Target, a bacterial dTDP-4-dehydrorhamnose 3,5-epimerase: MEFLPTKLSGCSLIRMQPVGDSRGYFVRTFCAREFSEHGIEPHLAQASYSFNARRGTLRGLHFQAAPAMEDKLVRCIRGAIFDVMVDIRPGSPTFGDWVGYELSDSNHLQLHSVRGFAHGFQALTDDCIVAYHIAQFYEADKSAGIRWDDPDIGVEWPLEPTDQSPRDLQLPLLKDIDQERLMPY

Starting binder, a nanobody: QVQLQESGGGLVQAGGSLRLSCAASGRTDSISLMGWFRQAPGKEREFVAAITSTLLLTKYVDSVKGRFTISRDNSKNTVYLEMNSLKPEDTAVYYCGAAIGGFITSTSPKYFDYWGQGTQVTVSS

Backbone model:
Amino acid sequence: MEFLPTKLSGCSLIRMQPVGDSRGYFVRTFCAREFSEHGIEPHLAQASYSFNARRGTLRGLHFQAAPAMEDKLVRCIRGAIFDVMVDIRPGSPTFGDWVGYELSDSNHLQLHSVRGFAHGFQALTDDCIVAYHIAQFYEADKSAGIRWDDPDIGVEWPLEPTDQSPRDLQLPLLKDIDQERLMPY
Amino acid sequence: QVQLQESGGGLVQAGGSLRLSCAASGRTDSISLMGWFRQAPGKEREFVAAITSTLLLTKYVDSVKGRFTISRDNSKNTVYLEMNSLKPEDTAVYYCGAAIGGFITSTSPKYFDYWGQGTQVTVSS
């Protein structure tokens, strides 16, 4: 795997290396040794996937509040998504800044963040399957988030949203989040 | 990793047309955004147009809207810039750029990971 820095310290693109022949290919998506060698948390607590039926489906922006912060690895295993990470570490020189990348079943990219980021994505195609490897257990009372359209963050989503959960539509603006819930830089 | 080769530059009279091509080779599977930038003498490299791989979304600088068209042939890993109604102010070296996982919102040169060597476009009056 190739580990590529982004504009946000603690957020990395990972370029997977498929090995193929006439039958197709094999690709390693996670390696604890390679992750450790690049300073990425190799611990896997939970692995999950979501199905996203409609182009334009938008999930996020999500995080878990301190002390249950998440290191998160994201890939698209069917279709394509616009995947977003937002730096929400108080005191960070990039606090409130974001990166967005296309992740697809054909471009062999993953996006990783250390703890202290909020995550969201928008489906670019119908029938998207998104996979997550997370280095923290889900804790319902720590589940938190930020409005997808927060004007101070200013994420430039590529499509009009077609499906969003009622919970995501009620998430607070970044300025209104209790900073005790955030991980300092 | 990824090599970009531009072609199609040259000298043309004002009002004329040119078609630029950028062929990508190497590990192109991770390239989600390709685009064109230009640099006139004494100026910084500026965004002209870009196109994404999945949605074929396009973005243009305002000064070329309606005159330039970007397109992408994924089977050849090649991006084209059709330049019509050329003006003397379009004179520049045109650079092809490519971004790993890039998206249409990333139009600054700093977001592009690979660059071609450039092709000269000169528009005479």

Residues are numbered sequentially along each chain, without an antibody numbering scheme. The target site combines strand residues, including R15, F82, W98, E102 and L109, with loop residues such as N107, L124, P158 and L159. The binder's CDR1 lies near R15 and N107, CDR2 near L124 and P158, and CDR3 along the strand bearing E102.

All structures and binding outcomes here are computational estimates, and none has been measured. Each trial modifies the incumbent, the best design so far. Substitutions always belong to the binder.

## Trial 1: S32M and Y114M

Given S32M and Y114M, the variant is expected to fall far short of the starting design in binding. Binder S32 rests against target E102 and hydrogen-bonds to N107, while binder Y114 only grazes target R15. Methionine lacks serine's hydroxyl and may crowd that polar spot, but the variant has no reliable modelled pose to confirm this. Both substitutions are dropped.

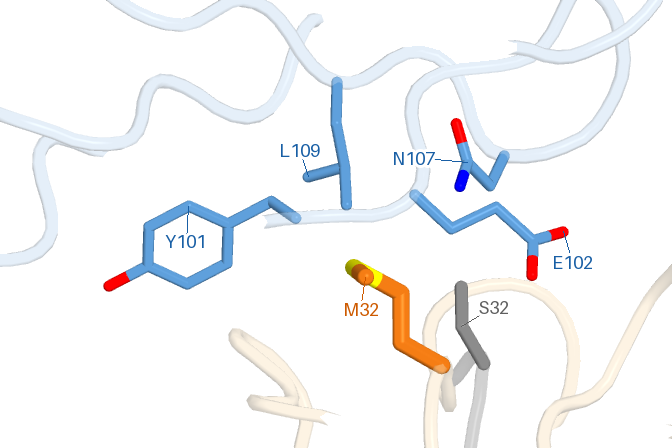
S32M near target E102 and N107, with the old side chain gray, the new one orange and target residues blue. The close-ups each come from a single predicted structure, whose polar contacts are dashed; the description keeps to bonds found in a majority of the models.

## Trial 2: S53K and L55I

S53K with L55I makes predicted binding much stronger. In CDR2, S53 hydrogen-bonds to target E102, whereas K53 hardly reaches it, so no salt bridge explains the gain. I55 keeps leucine's contacts with target L124 and L159. Elsewhere, binder R27 and Y114 gain hydrogen bonds to target Q17 and R15 respectively, and binder S32 loses its bond to N107. The interface may have settled more favorably, though neither substitution can be credited alone. This variant becomes the incumbent.

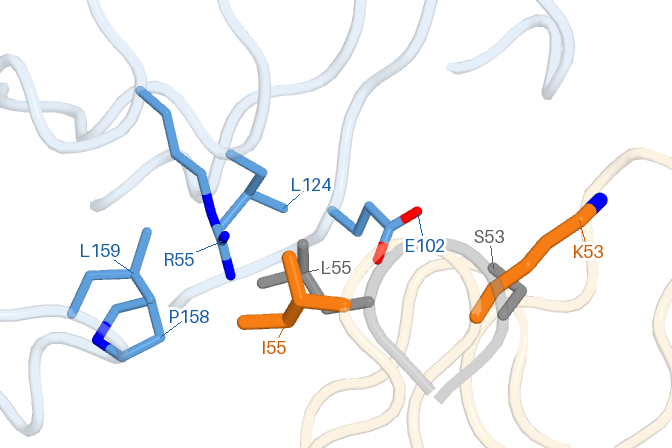
S53K and L55I with target E102, L124 and L159.

## Trial 3: S30D and G102P

Here's what S30D and G102P do to this binder: they sharply lower its predicted affinity. Binder S30 hydrogen-bonds to target R15 and nestles against it and L109; binder G102 merely brushes target Y101. Aspartate might suit the arginine, but it puts charge beside a leucine, and proline restricts the CDR3 backbone. With no dependable pose, either could be responsible. The incumbent stands.

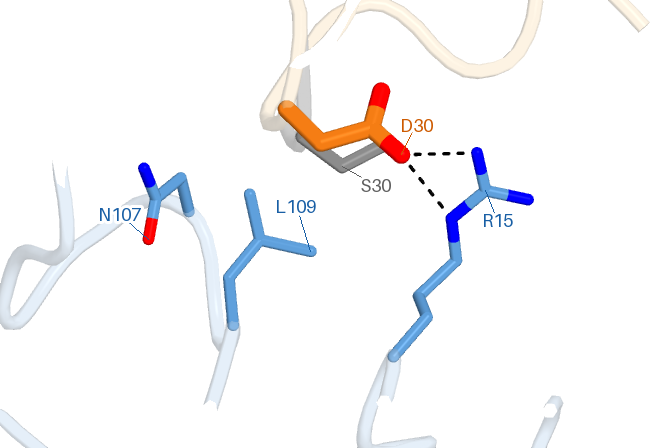
S30D beside target R15, N107 and L109.

## Trial 4: L57D and G101H

The predicted binding call for L57D and G101H is a large loss. Binder L57 leans on target P158, a nonpolar contact poorly suited to aspartate. Binder G101 forms a backbone hydrogen bond with target E102, a close approach that histidine could obstruct. These remain inferences, since the variant cannot be placed with confidence. Neither substitution is kept.

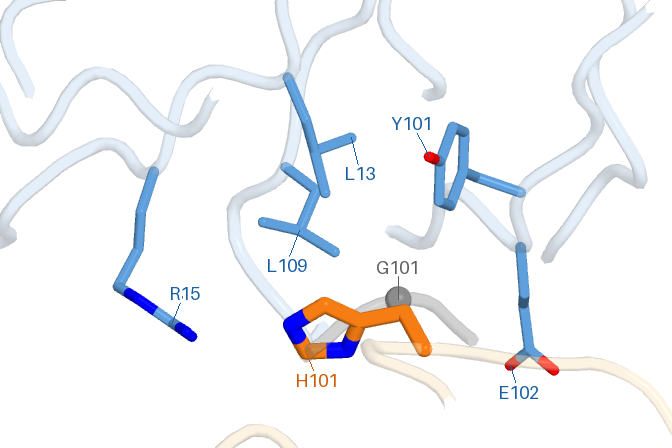
G101H among target R15, Y101, E102 and L109.

## Trial 5: T54M and Y111E

Given T54M and Y111E, the variant is expected to roughly equal the incumbent in binding. M54 retains threonine's contact with target A80 and touches E102 without hydrogen-bonding to it. E111 largely gives up tyrosine's contact with target K7, despite the opposite charges. Meanwhile, binder S32 gains hydrogen bonds to target E102 and N107, and binder F103 reaches L124, perhaps offsetting the losses. The incumbent stays.

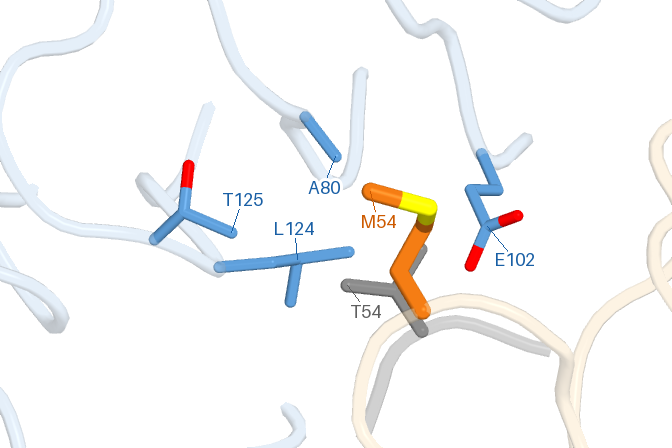
T54M near target A80, E102 and L124.

## Trial 6: R27V and S30R

R27V with S30R makes predicted binding much weaker. Binder R27 lies against target R15 despite their like charges, and hydrogen-bonds to Q17 and the M16 backbone. Valine's side chain cannot make those bonds, and R30 would bring a bulky positive group into serine's place beside target R15. No trustworthy pose emerges to separate these possibilities, and both substitutions are discarded.

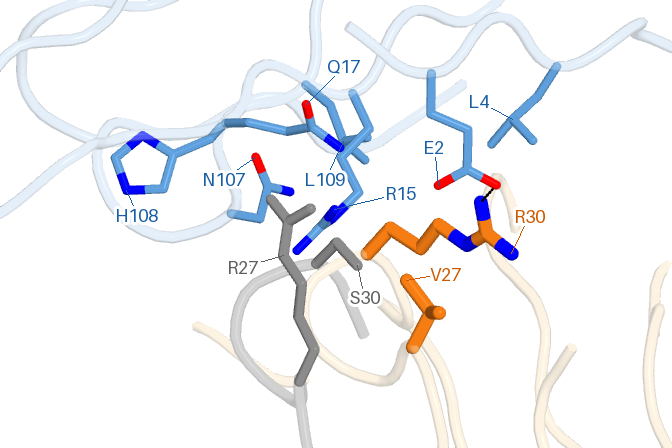
R27V and S30R around target R15, Q17 and L109.

## Trial 7: D29T and I55Y

Here's what D29T and I55Y do: they greatly reduce predicted affinity. Binder D29 hydrogen-bonds to target H108, and binder I55 fits against target L124 and L159. Threonine may miss the histidine, or tyrosine may be too large for the leucine patch; the modelled pose is too uncertain to tell. The incumbent is unchanged.

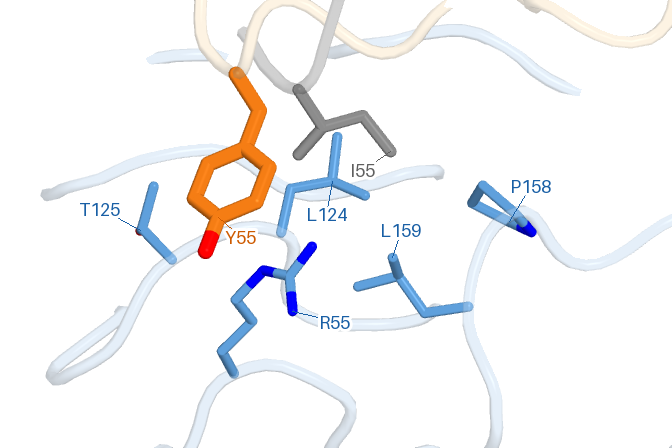
I55Y beside target L124, P158 and L159.

## Trial 8: T105Y and Y111D

The predicted binding call for T105Y and Y111D is a gain. In CDR3, T105 touches target W98 and E156. Y105 spreads across target F82, W98 and G100 and hydrogen-bonds to the G100 backbone, chemistry that suits an aromatic surface with an exposed peptide group. D111 loses tyrosine's contact with target K7 and finds no lasting replacement. Y105 is thus the likelier contributor, although it is not tested alone. Both substitutions enter the incumbent.

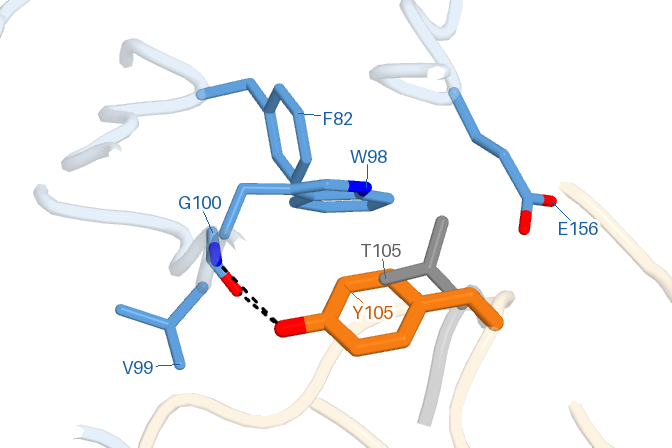
T105Y against target F82, W98 and G100.

## Trial 9: R27N and D29P

Given R27N and D29P, the variant is expected to bind about as well as the incumbent. N27 only skims target R15 and loses arginine's bonds to M16 and Q17, while P29 loses aspartate's bond to target H108. These bonds appear dispensable, or relief of the repulsion between arginines compensates. In hindsight, this points toward S30R in trial 6 and I55Y in trial 7. Neither substitution is carried forward.

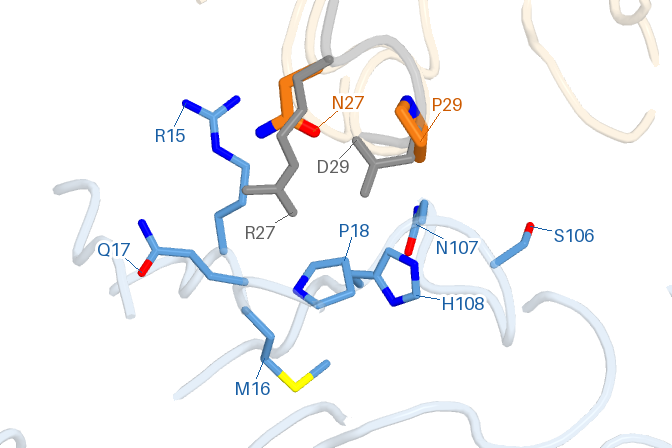
R27N and D29P near target R15, Q17 and H108.

## Trial 10: I55T and L57F

I55T with L57F makes predicted binding weaker. T55 keeps isoleucine's contact with target L124 and adds a hydrogen bond to E102, but leaves L159. F57 extends from target P158 onto L124 and L159. Binder Y105 gains a hold on target E156, while binder S32 and F103 slip off E102 and T54 off A80. The new contacts apparently fail to repay the disturbed packing. The incumbent remains.

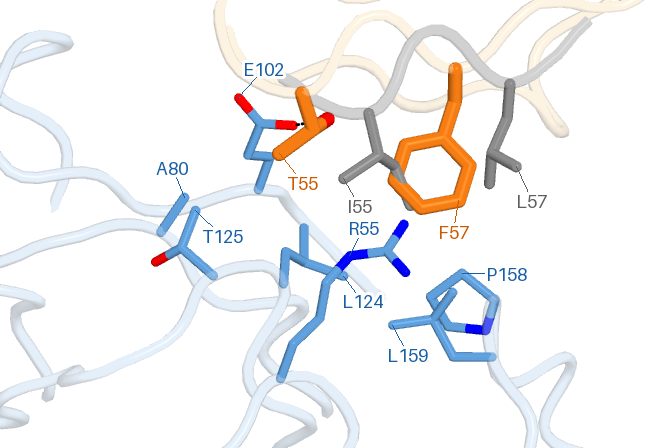
I55T and L57F with target E102, L124, P158 and L159.

## Trial 11: T54A and F103L

Here's what T54A and F103L do to the binder: they lower its predicted affinity. A54 touches target L124 but gives up threonine's contact with A80 and bond to E102. Binder F103 spans target F82, E102, L124 and P158, whereas L103 reaches only Y101. The pose shifts: binder I55, G102 and I104 gain contacts, but R27 leaves target R15 and M16. Because trial 5 tolerates losing the T54 bond, the missing ring is the likelier cause. Both substitutions are dropped.

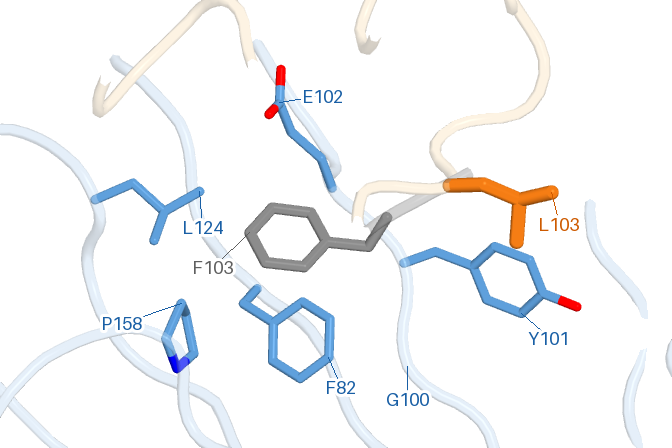
F103L among target F82, Y101, L124 and P158.

## Trial 12: D29A and I55L

The predicted binding call for D29A and I55L is essentially no change. A29 loses the bond to target H108, and L55 covers target L124 and L159 as isoleucine does. Binder R27 gains a salt bridge to target E2, and binder T54 touches L124. Leucine and isoleucine look interchangeable here, indirectly suggesting that S53K matters more in trial 2. The incumbent holds.

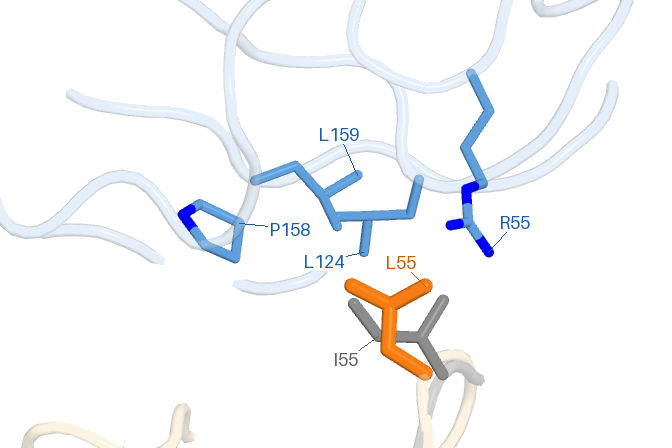
I55L against target L124 and L159.

## Trial 13: D29S and S30W

Given D29S and S30W, the variant is expected to bind far more weakly than the incumbent. S29 loses the bond to target H108, a loss tolerated earlier. W30 touches target R15 but lacks serine's hydrogen bond to it and contact with L109. Binder R27 also leaves target R15 and M16, though I55 gains P158. Tryptophan's bulk probably displaces CDR1. Neither substitution is retained.

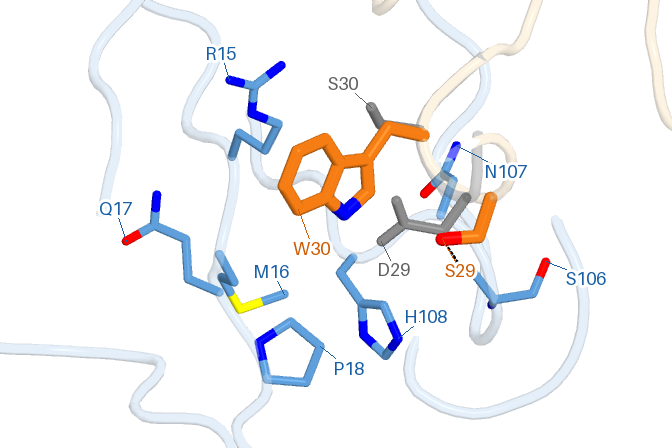
D29S and S30W near target R15, N107 and H108.

## Trial 14: I31L and S106N

I31L with S106N makes predicted binding stronger. Neither binder position, 31 in CDR1 or 106 in CDR3, touches the target consistently before or after, and binder S30 loses its packing against target R15. The contacts do not explain the gain; an effect on loop shape is one possibility. This variant becomes the incumbent.

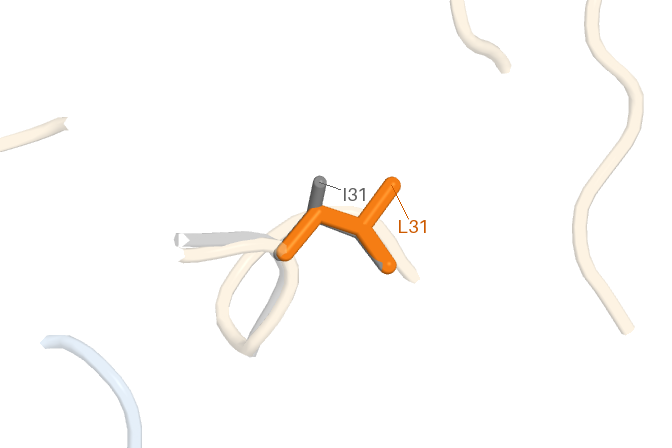
I31L, with no target residue close enough to be drawn.

## Trial 15: I55L and Y105S

Here's what I55L and Y105S do: they lower predicted affinity. L55 preserves the contacts with target L124 and L159, and binder T54 again reaches L124. S105 scarcely meets target W98 and E156, losing tyrosine's packing on F82 and G100 and its bond to the G100 backbone. Since trial 12 tolerates I55L, removing the tyrosine probably accounts for the loss. The incumbent stays.

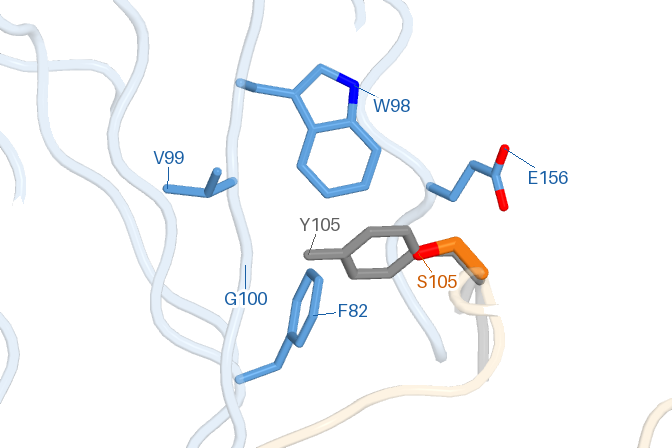
Y105S near target F82, W98, G100 and E156.

## The final design

The best design comes from trial 14. It carries I31L, S53K, L55I, T105Y, S106N and Y111D, has a confidently modelled interface, and is predicted to bind much more strongly than the start.

Final sequence: QVQLQESGGGLVQAGGSLRLSCAASGRTDSLSLMGWFRQAPGKEREFVAAITKTILLTKYVDSVKGRFTISRDNSKNTVYLEMNSLKPEDTAVYYCGAAIGGFIYNTSPKDFDYWGQGTQVTVSS

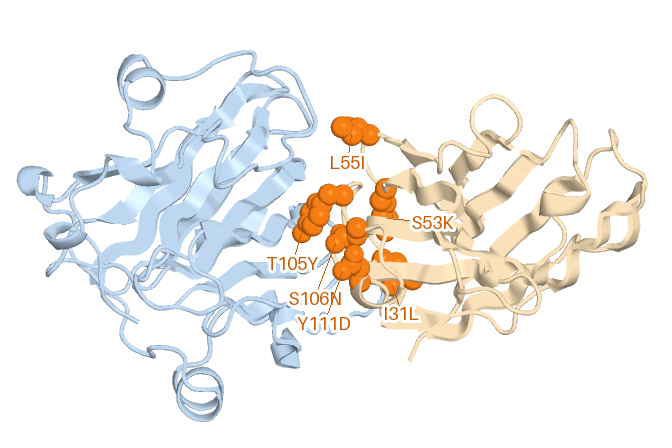
The final complex, with the target pale blue, the binder pale orange and side chains that differ from the start as orange spheres.

## What this target wants

The predictions favor aromatic side chains in CDR3: F103 against target F82, L124 and P158, and Y105 across F82, W98 and G100. In CDR2, they favor isoleucine or leucine at 55 against target L124 and L159, with L57 on P158. They also favor keeping K53, L31 and N106, although contacts do not explain their value.

Small residues appear best at binder S30, S32 and G101, which hydrogen-bond to target R15, N107 and the E102 backbone respectively. Binder positions 27, 29 and 111 look more permissive.

Because substitutions come in pairs, each preference is an inference. The predictions argue against bulk or charge at binder position 30, larger residues at 32 or 101, tyrosine or threonine at 55, aspartate at 57, and removing the rings at 103 and 105.